Side-chain edits in a minibinder for a calponin-homology domain

The target is a calponin-homology (CH) domain-containing protein from Acari.

Target sequence: MPLNVAEAKAMLLRWAKAKTQEYDNVNIENFSSSWNDGLAFCALIHHHLPDAFDYATLDPANKKENFDLAFITAEQRLGVTPLLATEDMLLTDKPDWKCVFTYVQSLYHKLIAIEPK

Starting binder: SRLRRAYERALEEAARRFARARRRSRRRGDSPEELFERLAAVLADVFDALMERFGPSLVASLERLAR

The two are predicted to dock like this:
């Protein structure tokens, strides 16, 4: 039986939004434009690893730096496969939702292992 | 788990395909929009298979969290 992709998408989106709801400059509504300045990735990681970096110093205008911080931290601290490259994310304000979803799913698998019950 | 490790290997293969597409695009002189479209096409080729194999465990995990 094929998985209902819409259900998986909606459930993962709800999780990501819940984990980032107190973070400035983050309002996750989709797996595309909501992630286009890198802060959503940073917030999601910081929620689970608050000592990894200082979120308050981050600026939505510094997209390259935000993406680099998120992807490097995820790889180094969590072993997340670097599927997304910063240069690819900077190509457009509306990244492909399947790419972002796939990466966030991989991030979820690592982050859920460290969430308190 | 073995399923999660298989997922990670599939992602590594996708990353290698991205790198090849990026190199080919650079040789061709593609615009940034053309490169983006090619990278998205690479993932589209594998997305249905990734969701079919690994999506059910994602949904089950998220349902468990929702209690």
């Amino acid at each position: 039986m094929p998985l209902n992709v819409a259900e998986a998408k909606a459930m993962l989106l709800r999780w990501a939004k819940a984990k980032t709801q107190e973070y400035d400059n983050v309002n996750i509504e989709n797996f595309s434009s909501s992630w286009n300045d890198g802060l959503a990735f940073c917030a999601l990681i910081h929620h689970h690893l608050p000592d990894a970096f200082d979120y308050a110093t981050l600026d939505p205008a510094n997209k390259k730096e935000n993406f680099d911080l998120a992807f490097i931290t995820a790889e180094q601290r969590l072993g997340v496969t670097p599927l997304l490259a910063t240069e690819d994310m900077l190509l457009t304000d509306k990244p492909d939702w399947k790419c972002v979803f796939t990466y966030v799913q991989s991030l979820y698998h690592k982050l859920i292992a460290i969430e308190p019950k | 788990s073995r399923l999660r490790r298989a997922y990670e290997r599939a992602l590594e293969e996708a990353a290698r395909r991205f790198a090849r597409a990026r190199r080919r695009s650079r040789r061709r002189g593609d615009s940034p929009e053309e490169l983006f479209e090619r990278l998205a096409a690479v993932l589209a080729d594998v997305f249905d298979a990734l969701m079919e194999r690994f999506g059910p465990s994602l949904v089950a995990s998220l349902e468990r969290l929702a209690r």

All structures and binding changes here come from a computational model that predicts and rates interfaces, not from measurements.

What happens when the starting binder, the first baseline, takes L43Y and F47I in its second helix?

Predicted binding is weaker, and neither edit is kept. In the baseline, L43 rests against the target's K98 and C99, and F47 against its V5, W97, K98 and F101. The mutant cannot be placed reliably, so its contacts are unknown. Tyrosine may crowd position 43, or isoleucine may cover less surface than the ring it replaces.

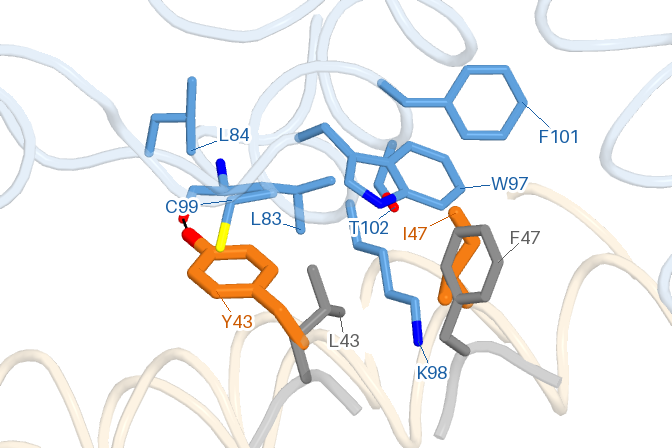
L43Y and F47I near target residues W97, K98, C99 and F101, with old side chains in gray, new ones in orange and the target's in blue. Only one of the repeated predictions is pictured each time, with dashes for its possible hydrogen bonds; the text follows the consensus of the predictions, so the two can differ.

How does L62P, near the end of the second helix, affect the design?

It is expected to reduce affinity, so leucine stays. L62 fits among the target's M11, L12, W15 and Y108, a hydrophobic group well suited to it, while the mutant has no dependable binding pose. Proline lacks the backbone hydrogen that a helix needs, so it probably disturbs the helix as well as removing the leucine's packing.

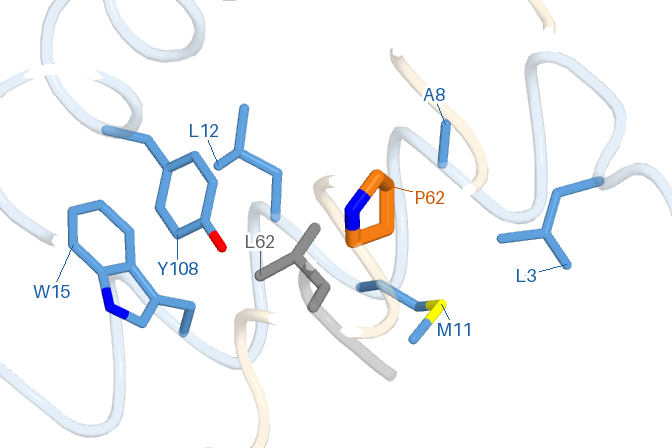
L62P beside the target's M11, L12, W15 and Y108.

What about S61L, one residue earlier?

This mutant is inferior by the score and is set aside. The binder's S61 lies against the target's Y108 and forms a hydrogen bond with it. A leucine side chain cannot make that bond and needs more room. Either could explain the result, though the mutant's placement is too uncertain to tell.

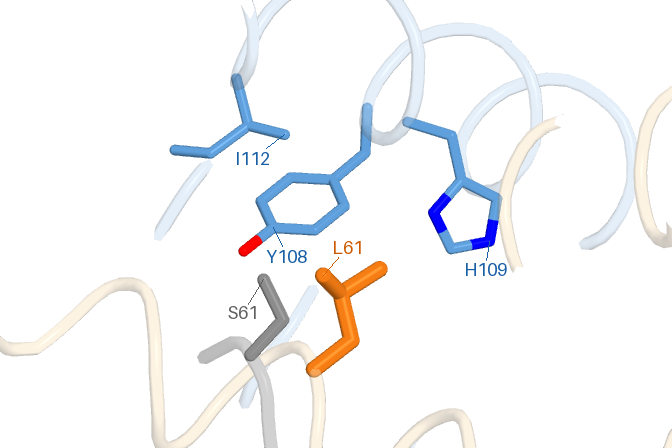
S61L, laid onto the baseline's pose, near the target's Y108, H109 and I112.

How do A44V and F47Y fare together in the second helix?

The mutant is expected to be a weaker binder, and the baseline stands. The binder's A44 has no consistent contact with the target, whereas F47 sits among the target's V5, W97, K98 and F101. No trustworthy pose emerges for the mutant. Tyrosine's hydroxyl may be hard to bury there, and valine suits a helix less well than alanine, but the two effects cannot be separated.

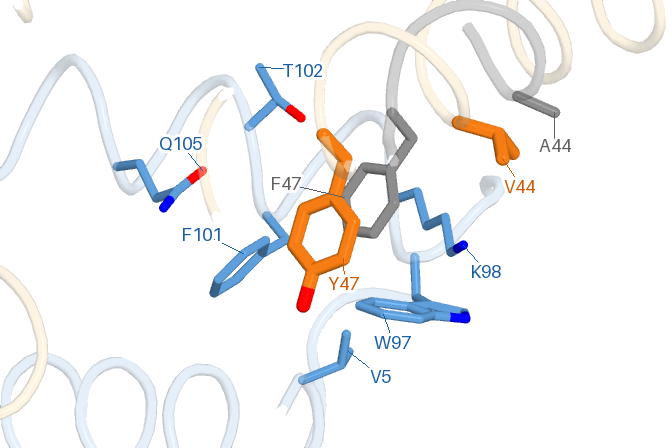
A44V and F47Y with the target's V5, W97, K98 and F101.

What comes of E12Y in the first helix with L65M at the end of the second?

Predicted binding is about the same, and the edits are dropped. Binder position 12 only grazes the target's T81 with either side chain. M65 keeps the leucine's contact with the target's I112 and also reaches Y108, which shows that an added contact need not bring a better prediction.

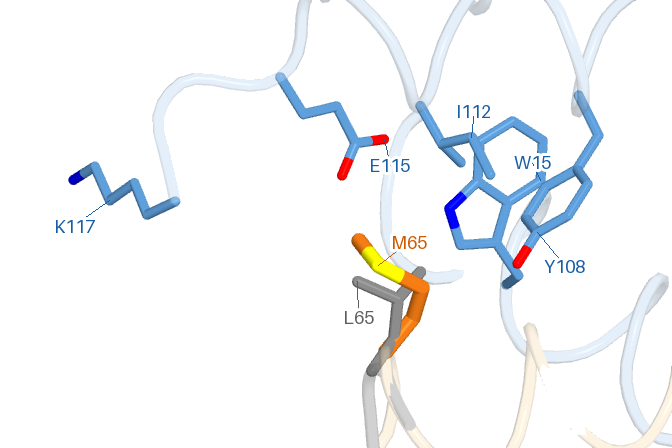
L65M near the target's W15, Y108, I112 and E115.

And if the same positions take E12R and L65H?

The modelled interaction gets much stronger, and this mutant becomes the baseline. The local contacts do not explain the gain: R12 still only brushes the target's T81, and H65 lies against its I112 as leucine did. Elsewhere, the binder's L43, M51 and L58 pick up the target's D96, L3 and F101, respectively, while its F36 leaves the target's L91 and T92. The pair may let the binder settle differently, but neither edit can be credited alone.

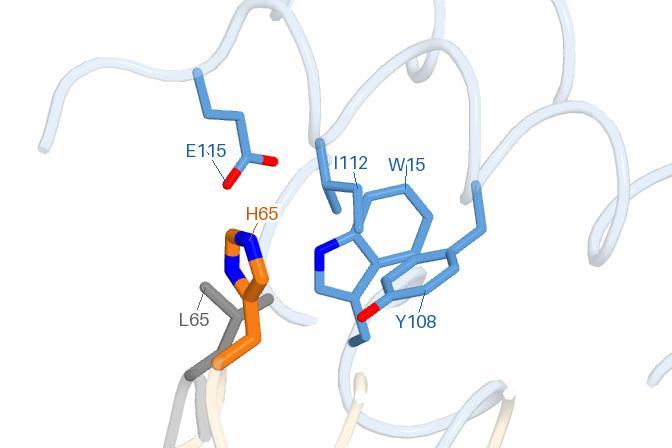
L65H with the target's W15, Y108, I112 and E115.

What does M51I do in the second helix?

It is expected to reduce affinity, so methionine remains. M51 touches the target's L3 and F101, whereas isoleucine gives up L3 and meets V5, W97, K98 and F101. Among other shifts, the salt bridge from the binder's E8 to the target's K110 disappears. The branched side chain may gain local packing at the expense of the wider fit.

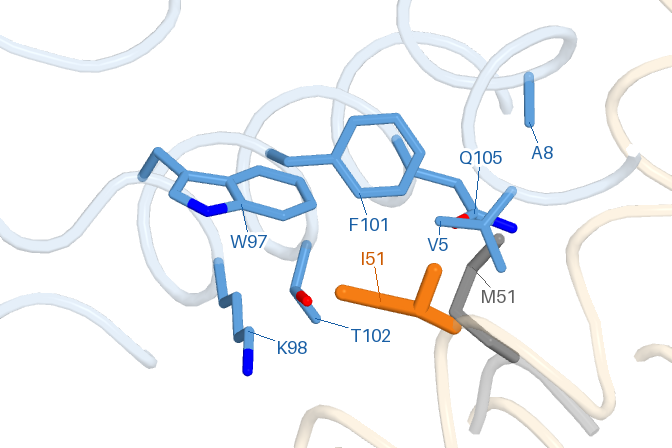
M51I among the target's V5, W97, K98 and F101.

How does the second helix respond to F36H with P56W?

The pair is expected to enhance affinity, and both edits join the baseline. Neither residue at binder position 36 has a steady partner in this comparison. At 56, proline touches only the target's L3, while tryptophan's broad ring covers P2 as well. That packing, or the removal of a proline from a helix, is a plausible cause, though F36H may contribute too.

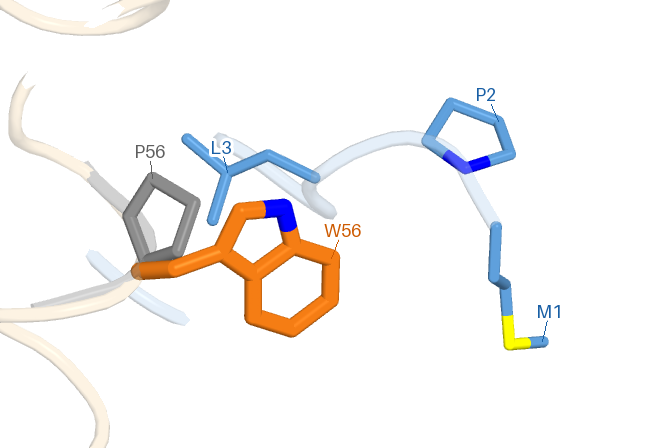
P56W beside the target's M1, P2 and L3.

What follows from Y7L and R12Q in the first helix?

Predicted binding is weaker, so the baseline is unchanged. The binder's Y7 lies along the target's Q105, S106 and H109 and makes a hydrogen bond to the backbone of S106. Leucine retains only H109. Position 12 stays at the fringe of the target's T81, so losing tyrosine's reach and hydroxyl is the more visible explanation, although an effect of R12Q cannot be excluded.

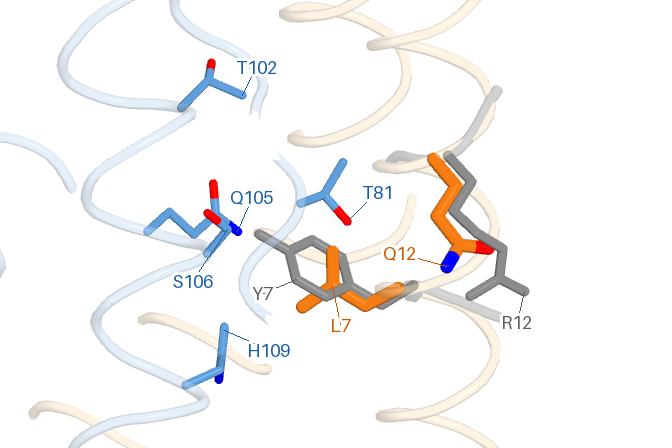
Y7L and R12Q with the target's T81, Q105, S106 and H109.

What is the effect of reversing a charge in the second helix with E63R?

The mutant is roughly level by the score and is not adopted. The binder's E63 sits close to the target's similarly charged E7. Arginine turns this into a salt bridge and keeps the contact with the target's M11. The contacts do not explain the lack of gain, although salt bridges exposed to water often contribute little.

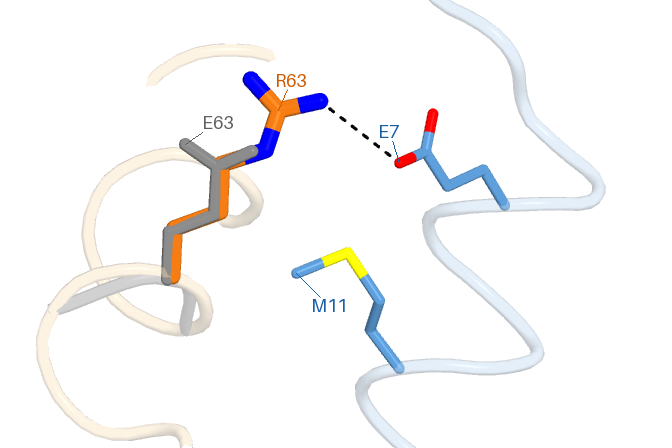
E63R next to the target's E7 and M11.

How does the binder fare with A14M in the first helix and L58V in the second?

The modelled interaction gets much weaker, and both edits are discarded. M14 makes fuller contact with the target's L83 than alanine does. L58 lies against the target's F101, Q105 and Y108, while valine keeps the last two and trades F101 for H109. The shorter side chain may leave a gap beside F101, though the added bulk at 14 could also be responsible.

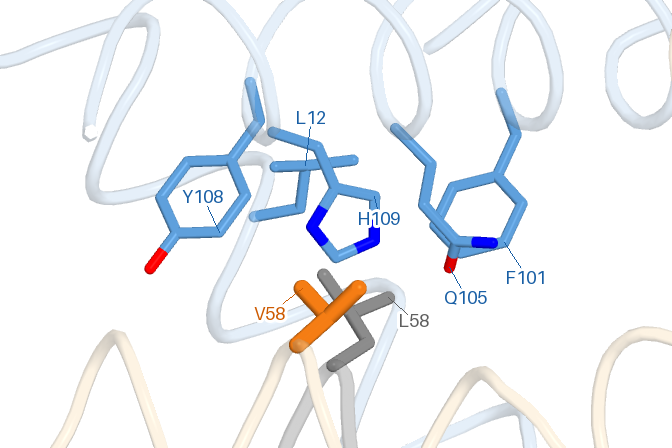
L58V among the target's F101, Q105, Y108 and H109.

What happens with L62I, which changes the side chain's shape at the same size?

This mutant is expected to be a weaker binder, so L62 is retained. Isoleucine preserves the contacts with the target's M11, L12 and Y108, including the hydrogen bond from the binder's backbone to Y108, but no longer reaches W15. The binder's W56 also loses the target's P2. The site appears to care about shape as well as hydrophobicity.

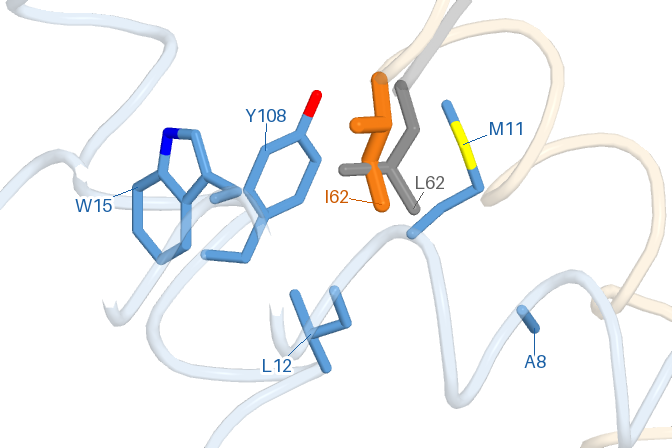
L62I with the target's M11, L12, W15 and Y108.

What does A15M do in the first helix?

It is expected to reduce affinity sharply, and alanine stays. A15 skims the target's T81 and L83, whereas methionine rests fully against L83. Farther away, the hydrogen bond from the binder's Y7 moves from the target's S106 backbone to that of T102, and the binder's M51 and W56 lose the target's L3 and P2, respectively. The larger side chain may act as a wedge that unsettles distant contacts.

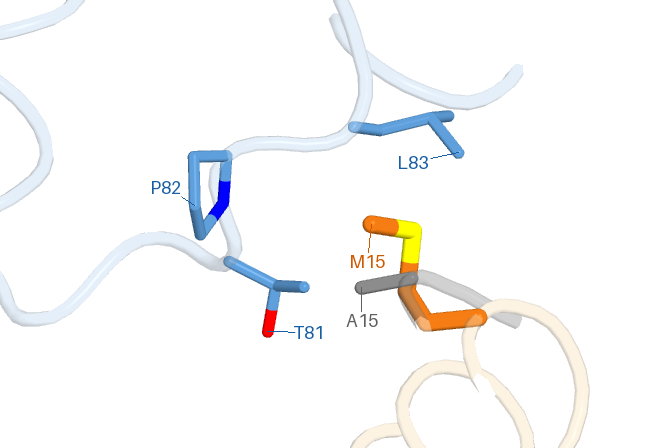
A15M beside the target's T81, P82 and L83.

How do R4A, early in the first helix, and L62F work out together?

The mutant is far inferior by the score, and neither edit is carried forward. R4 leans on the target's H109, which alanine hardly reaches. F62 keeps the target's M11, L12 and Y108 and adds A8, but loses W15. The binder's Y7 also comes away from the target's S106. A poorly fitting ring, the shortened residue at 4, or both could account for the drop.

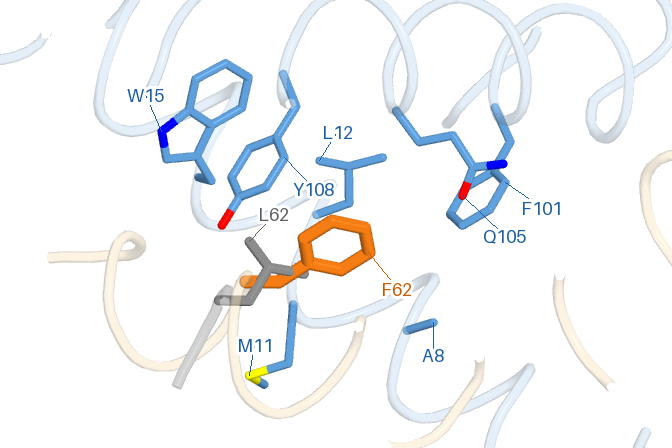
L62F among the target's A8, M11, L12, W15 and Y108.

What if L62F is paired instead with R22N in the first helix?

Predicted binding is weaker, and the baseline holds. R22 forms a salt bridge with the target's D88, while the shorter, neutral asparagine finds no regular partner. F62 again loses the target's W15, this time gaining A8 and F101, and the binder shifts on the target. The lost bridge may matter, but the missing W15 contact recurs with both isoleucine and phenylalanine, suggesting that leucine fits this site better.

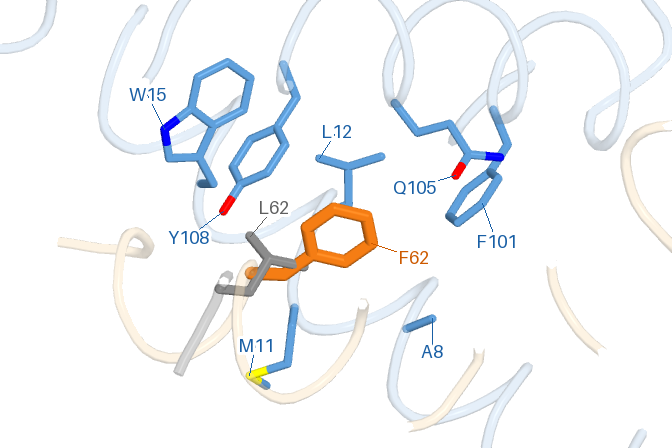
L62F with the target's A8, M11, L12, W15, F101 and Y108.

What happens when L43G removes a side chain from the second helix?

The modelled interaction gets stronger, and the edit enters the baseline. L43 presses against the target's D96, K98 and C99, while glycine only brushes the last two. The binder's F18 now reaches the target's C99, and its R22 gains packing against the target's D88 and a hydrogen bond to the backbone of L83, although its R4 leaves the target's H109. Removing bulk may let the first helix settle closer here, which would also fit the weaker prediction for the mutant containing L43Y.

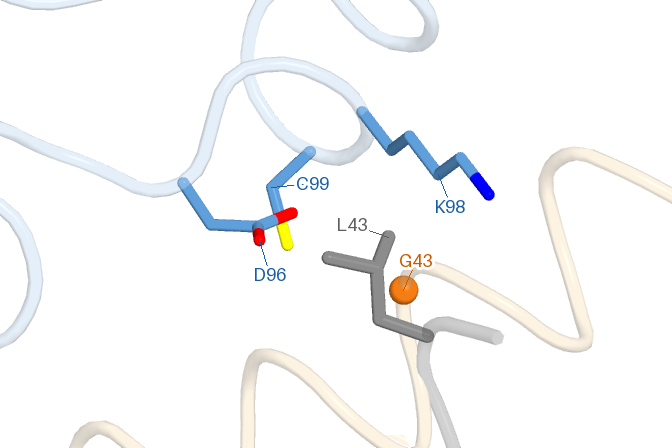
L43G beside the target's D96, K98 and C99.

How does the design respond to E8H in the first helix with F47M in the second?

Expected affinity is essentially unchanged, so the baseline is kept. H8 gives up the glutamate's salt bridge with the target's K110 and only skims its G79 and T81. M47 keeps the target's W97, K98 and F101 but loses V5. Flexible methionine may be an adequate substitute for the ring, although the two edits could also offset each other.

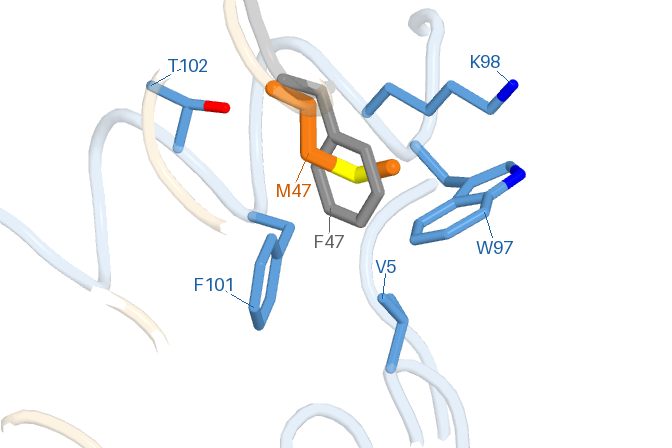
F47M with the target's V5, W97, K98 and F101.

Which design ranks highest overall?

It is the one carrying E12R, F36H, L43G, P56W and L65H. Its predicted binding is much stronger than that of the starting binder, and its interface is modelled with confidence.

Final binder: SRLRRAYERALREAARRFARARRRSRRRGDSPEELHERLAAVGADVFDALMERFGWSLVASLERHAR

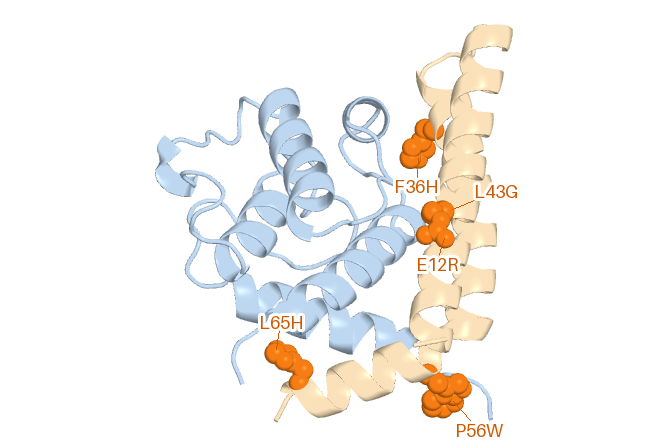
The whole final complex, with the target in pale blue, the binder in pale orange and the side chains that differ from the start as orange spheres.

What does this target want from a binder?

The predictions favor closely fitted hydrophobic side chains along the binder's second helix. These include leucine at 62 for the target's M11, L12, W15 and Y108, and leucine at 58 for its F101, Q105 and Y108. Phenylalanine, or perhaps methionine, suits 47 against the target's W97, K98 and F101, while methionine at 51 and tryptophan at 56 cover its N-terminal loop.

Polar contacts surround this packing, linking the binder's S61 to the target's Y108, its Y7 to the target's S106 backbone, and its R22 to the target's D88 and L83 backbone. The binder's H36 ends up against the target's P95 and D96, and its H65 against the target's I112, though these, like R12 and W56, are supported only as parts of pairs.

The predictions also favor leaving room, with alanine at binder position 15 and glycine at 43. They weigh against proline or isoleucine at 62, isoleucine at 51, leucine at 61 and methionine at 15. Extra local packing seems worth having only when the rest of the interface still fits.